Substitutions in a minibinder against a TfoX N-terminal domain-containing protein

The target, a TfoX N-terminal domain-containing protein from an Ardenticatenales bacterium: MTTSEEQYEEVVDELVFTEQVTPGKAFGMPCLYANGYLFAGLEAGELVMKLPEPERTRALKLPGASLFDPSGRDMPMREWVQVPVQHAALWNELAHAALAYIRSFPPKPPRTKRGKAEG

The starting binder, a helical design of 90 residues: MTREEAEKLVEEFFEIYEENVDKGNASEVLRLLAFRLKKAGVSEDDILDLMEEKMPGLPEEDLNFAFALADEMQSEEEYEEILKELREEQ

The target site combined nonpolar and aromatic residues (Ala26, Phe27, Met29, Tyr33, Leu38, Pro70, Met75, Met77 and Trp80) with basic ones, including Lys50, Arg73, Arg78, Lys108 and Arg111. All structures and binding effects here were computed, not measured. Every substitution was made in the binder, starting from the best design so far, called the baseline.

Glu44 to Lys, Asp49 to Arg, Gln74 to Lys and Glu85 to Val together made the binder far less sticky in the prediction. Glu44, Asp49 and Glu85 had formed salt bridges with target Lys108, Arg111 and Arg73, respectively, while Gln74 had rested against target Arg78. No reliable complex emerged, but removing acids and adding positive charge opposite a basic surface was a plausible cause.

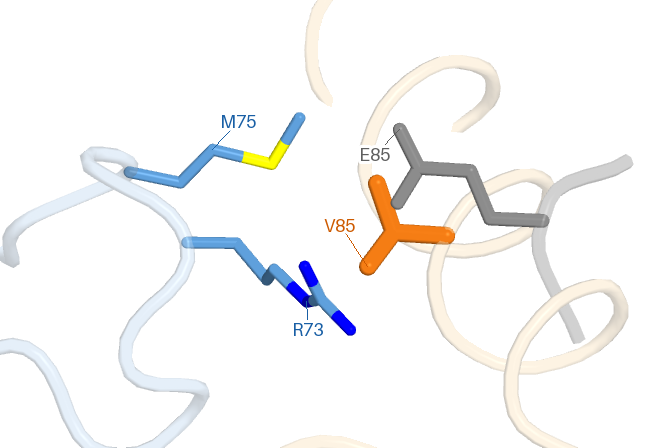
Glu85 to Val beside target Arg73 and Met75, with the old side chain gray, the new one orange and target residues blue. Dashes in these pictures mark polar contacts in a single prediction; the text counts only contacts that most of the models share.

Next to the baseline, a design with Glu28 to Tyr, Glu60 to Asp and Glu61 to Ile was predicted to bind worse. Glu28 had touched target Ser71, Glu60 had paired with target Arg111, and Glu61 had hydrogen-bonded to the backbone of target Lys25. Isoleucine cannot make that side-chain bond, but the binder's placement was uncertain and no single substitution could be blamed.

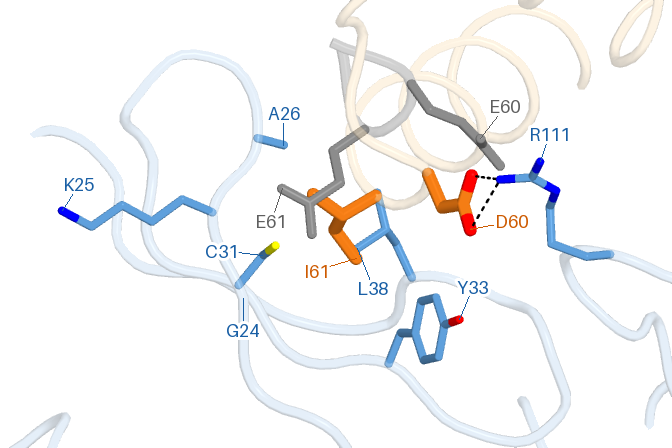
Glu61 to Ile and Glu60 to Asp, with target residues including Lys25, Tyr33 and Arg111.

Gln74 to Tyr was tried in a binder loop, and modelled binding rose. Glutamine had leaned on target Arg78, whereas tyrosine found no steady partner. Binder Ala68 reached target Leu38, and binder Glu72 traded its bonds to target Arg78 for a hydrogen bond to Trp80 and packing against Lys50. The benefit may therefore have come from a change in how the binder sat. Tyr74 was carried forward.

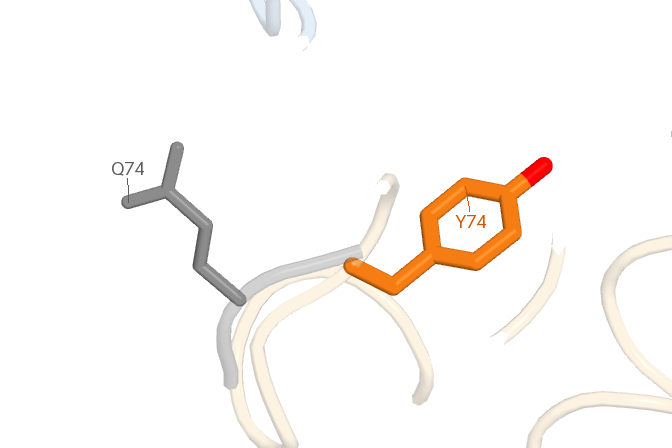
Gln74 to Tyr, with the old binder laid onto the new pose and no target residue close enough to draw.

When Glu44 to Trp was introduced in helix 3, the computed verdict was weaker binding. The salt bridge to target Lys108 gave way to packing against Arg111. That contact apparently did not repay the lost charge pair, even with a new bridge from binder Asp49 to target Arg114, and the baseline stayed.

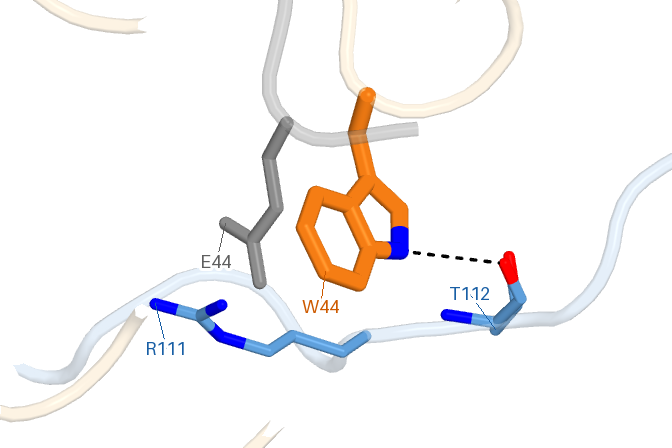
Glu44 to Trp near target Arg111 and Thr112, with the old binder laid onto the new pose.

The combination of Leu30 to Ile, Glu44 to Trp and Leu69 to Ala was predicted to enhance affinity. Ile30 kept the contact with target Phe27, and Trp44 only grazed target Lys108, the glutamate's former partner. In helix 4, Leu69 had touched target Leu38 and Met77, while alanine kept only Met77. Binder Arg31 and Phe65 both gained contact with target Pro70. Since Trp44 alone had done worse, the gain presumably depended on one or both of its companions. All three entered the baseline.

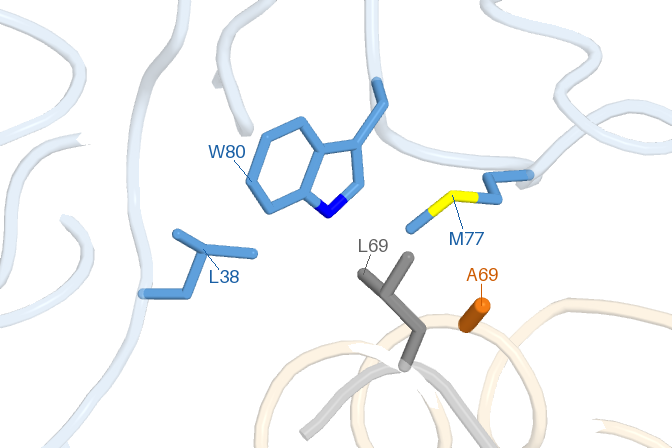
Leu69 to Ala with target Leu38, Met77 and Trp80.

The binder bearing Asn64 to Asp was expected to stick better than the baseline. This helix 4 asparagine had hydrogen-bonded to target Lys108. Aspartate turned that into a salt bridge, hydrogen-bonded to target Tyr33, and settled against Tyr33 and Leu38. It probably suited the spot because it offered the lysine a negative charge with almost no change in size. Asp64 was kept.

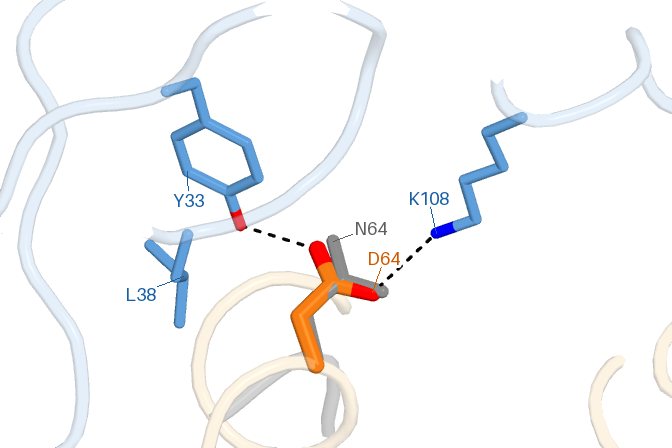
Asn64 to Asp with target Tyr33, Leu38 and Lys108.

Val21 to Ile left the binder about as sticky as before in the model. Neither side chain at this loop position held a contact with the target, which fitted the neutral result. Binder Phe65 picked up target Met77 without evident benefit, and the baseline retained valine.

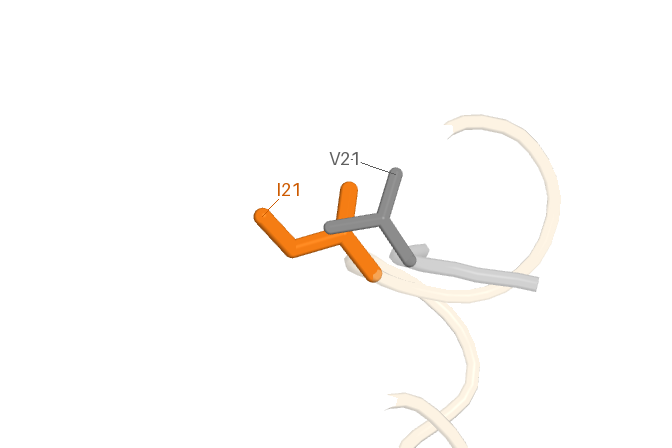
Val21 to Ile, with no target residue near enough to draw.

Compared with the baseline, a design with Glu28 to Arg, Glu52 to Leu, Glu61 to Ser and Glu72 to Ser was predicted to bind far worse. Glu28, Glu52 and Glu72 had paired with target Arg73, Arg111 and Lys50, respectively, and Glu61 had lain along the target strand around Lys25. Glu72 had also hydrogen-bonded to target Trp80 and the backbone of Arg78 and Glu79. The design could not be placed with confidence, plausibly because so much polar anchoring went at once.

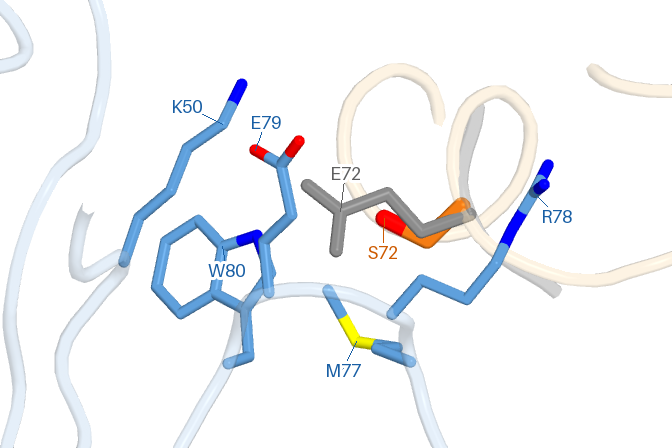
Glu72 to Ser with target Lys50, Met77, Arg78, Glu79 and Trp80.

Glu61 to Pro was tried in helix 4, and computed binding dropped. Glutamate had touched target Gly24, Lys25, Ala26 and Tyr33 and hydrogen-bonded to the Lys25 backbone. Proline reached only Ala26, and binder Asp64 lost its hold on target Tyr33. The compact ring probably lacked both the reach and the hydrogen-bonding group this position used.

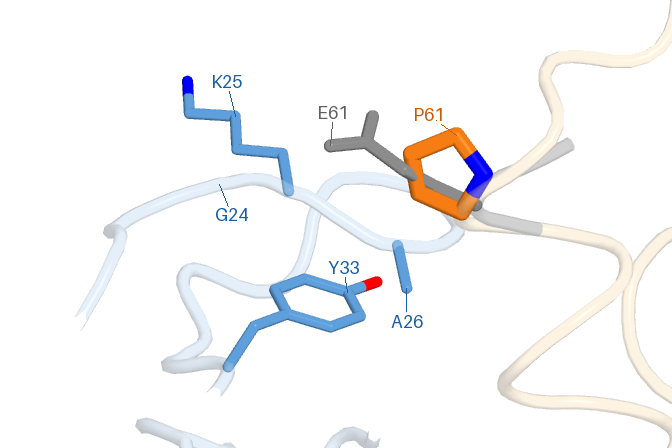
Glu61 to Pro with target Gly24, Lys25, Ala26 and Tyr33.

With Leu58 to Phe introduced, the prediction was impaired binding. Both side chains at this loop position lay against target Phe27, but binder Glu52, Glu61 and Asp64 lost contacts with target Arg111, Ala26 and Leu38, respectively. The larger ring may have nudged the surrounding interface out of place.

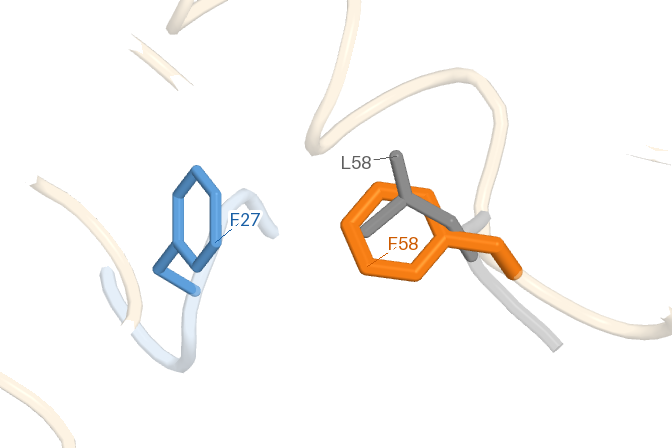
Leu58 to Phe beside target Phe27.

A design combining Arg31 to Asn, Glu61 to Phe and Asp64 to Tyr was predicted to lower affinity sharply. Arg31 had rested on target Pro70, Glu61 had bonded to the target Lys25 backbone, and Asp64 had engaged target Tyr33 and Lys108. Bulky aromatics likely made poor replacements for those acids, though there was no trustworthy structure to check and the loss of Arg31 may also have mattered.

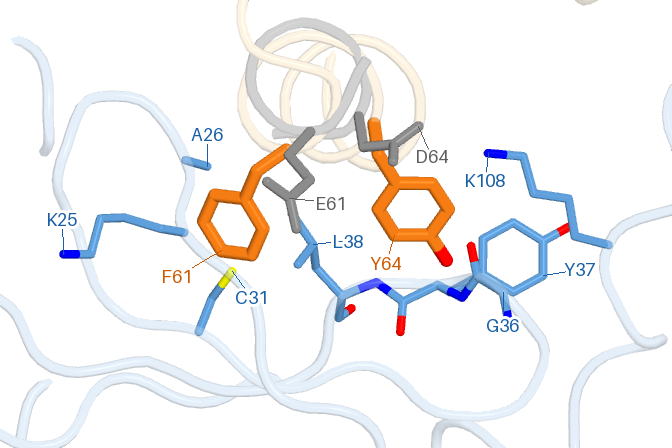
Glu61 to Phe and Asp64 to Tyr, laid onto the earlier design's pose, with target residues including Lys25, Ala26, Leu38 and Lys108.

The binder carrying Glu85 to Asp stuck less well than the baseline in the model. This helix 5 position kept its salt bridge to target Arg73. Elsewhere, binder Asp64 lost target Leu38, while binder Asp45 gained a hydrogen bond to the target Thr112 backbone. The contacts did not clearly explain the decline.

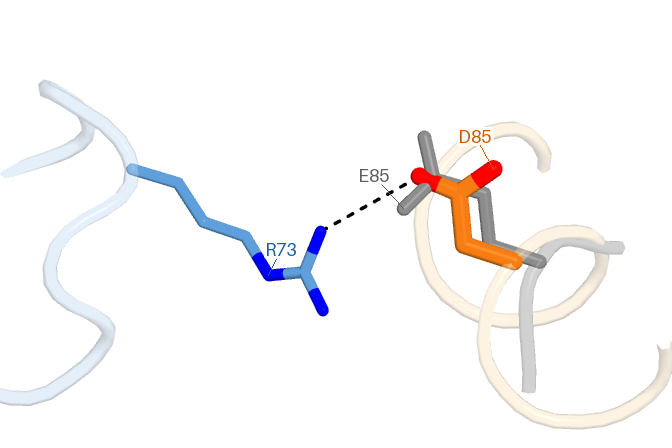
Glu85 to Asp beside target Arg73.

Arg31 to Lys rendered the binder far less sticky, according to the prediction. From helix 2, arginine had packed against target Pro70, whereas lysine only brushed Pro70 and Ser71. Binder Asp49, Glu61 and Asp64 also lost interactions with target Arg111, Ala26 and Tyr33, respectively, although binder Glu60 gained a bridge to Arg111. With charge unchanged, arginine's length and flat guanidinium group were the likely difference.

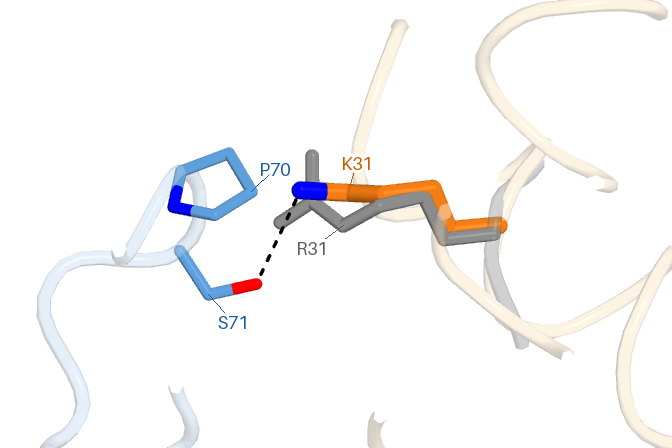
Arg31 to Lys with target Pro70 and Ser71.

Against the baseline, the Leu48 to Trp design showed worse predicted binding. Tryptophan in helix 3 lay against target Arg111, as leucine had, but that arginine switched partners from binder Asp49 to Glu60. Binder Trp44 lost target Lys108, and binder Asp64 lost its hydrogen bond to target Tyr33. The added bulk seemed to unsettle neighboring contacts.

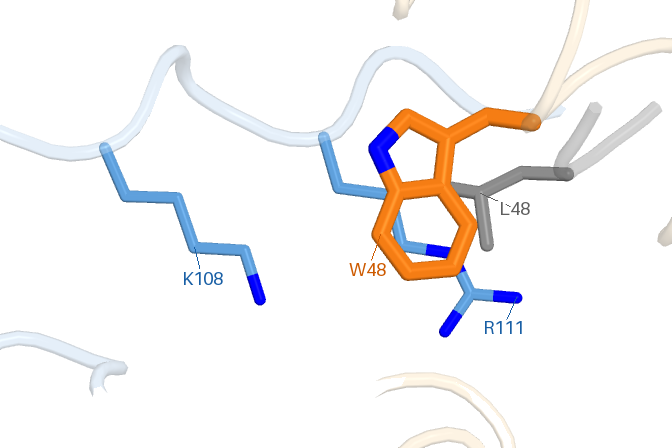
Leu48 to Trp with target Lys108 and Arg111.

Glu52 to Ser, Asp64 to Leu, Glu72 to Gln and Glu85 to Arg were tried together, and modelled binding fell steeply. The original acids had paired with target Arg111, Lys108, Lys50 and Arg73, respectively. No dependable arrangement was found without them, again suggesting that charge complementarity mattered, though their separate shares were unknown.

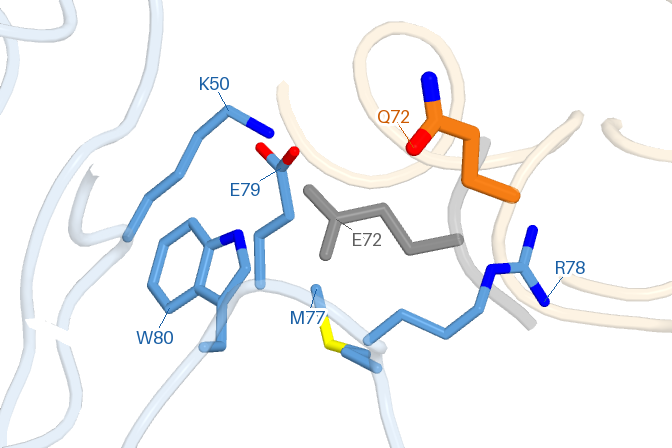
Glu72 to Gln, laid onto the earlier design's pose, with target Lys50, Met77, Arg78, Glu79 and Trp80.

When Phe14 to His, Glu19 to Lys, Phe65 to Met and Phe67 to Leu were introduced, the computed verdict was improved binding. Only position 65 touched the target steadily, before or after. Methionine kept phenylalanine's contacts with target Ala26, Phe27, Met29 and Leu38 but gave up Phe68 and Pro70, and binder Asp45 gained a salt bridge to target Arg111. A flexible nonpolar chain may have fitted this patch well, but no substitution was isolated. All four were kept.

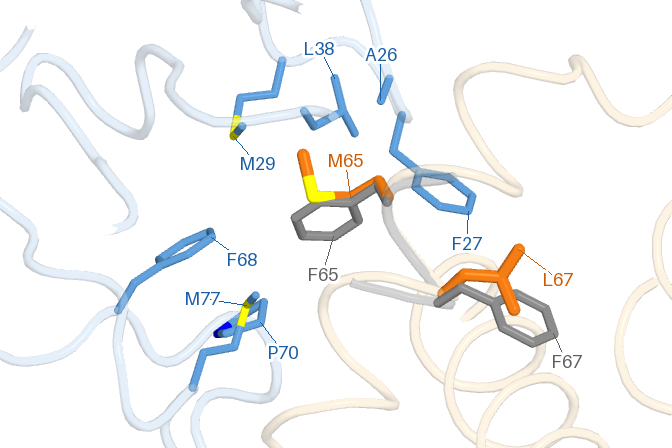
Phe65 to Met and Phe67 to Leu, with target residues including Ala26, Phe27, Met29 and Leu38.

That design was the best overall, with a confidently modelled interface and far better predicted binding than the start. It carried His14, Lys19, Ile30, Trp44, Asp64, Met65, Leu67, Ala69 and Tyr74.

Its sequence: MTREEAEKLVEEFHEIYEKNVDKGNASEVIRLLAFRLKKAGVSWDDILDLMEEKMPGLPEEDLDMALAAADEMYSEEEYEEILKELREEQ

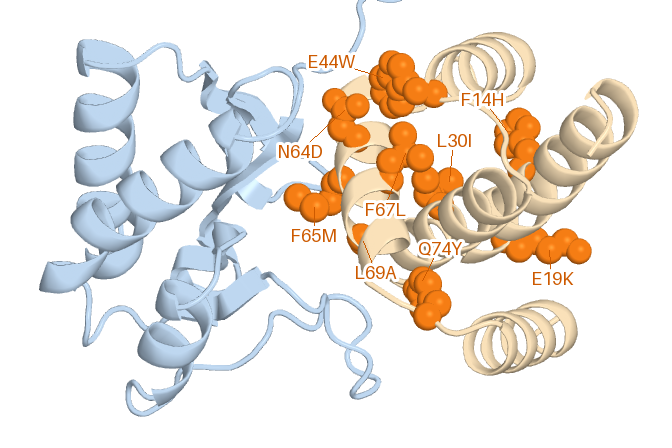
The whole final complex, with the target pale blue, the binder pale orange and side chains that differ from the start as orange spheres.

The predictions favored a binder with a nonpolar center surrounded by acids. In the center, binder Met65 covered the target patch around Phe27 and Leu38, Ile30 met target Phe27, and Ala69 met target Met77. Around it, binder Asp64 paired with target Lys108, Glu72 with target Lys50, Asp45 and Glu52 with target Arg111, and Glu28 and Glu85 with target Arg73. Single substitutions supported aspartate over asparagine at binder position 64, tyrosine over glutamine at 74, glutamate over proline at 61, glutamate over aspartate at 85 and, strongly, arginine over lysine at 31. The predictions disfavored stripping several interface acids at once, replacing binder Leu48 or Leu58 with large aromatics, and introducing Trp44 on its own.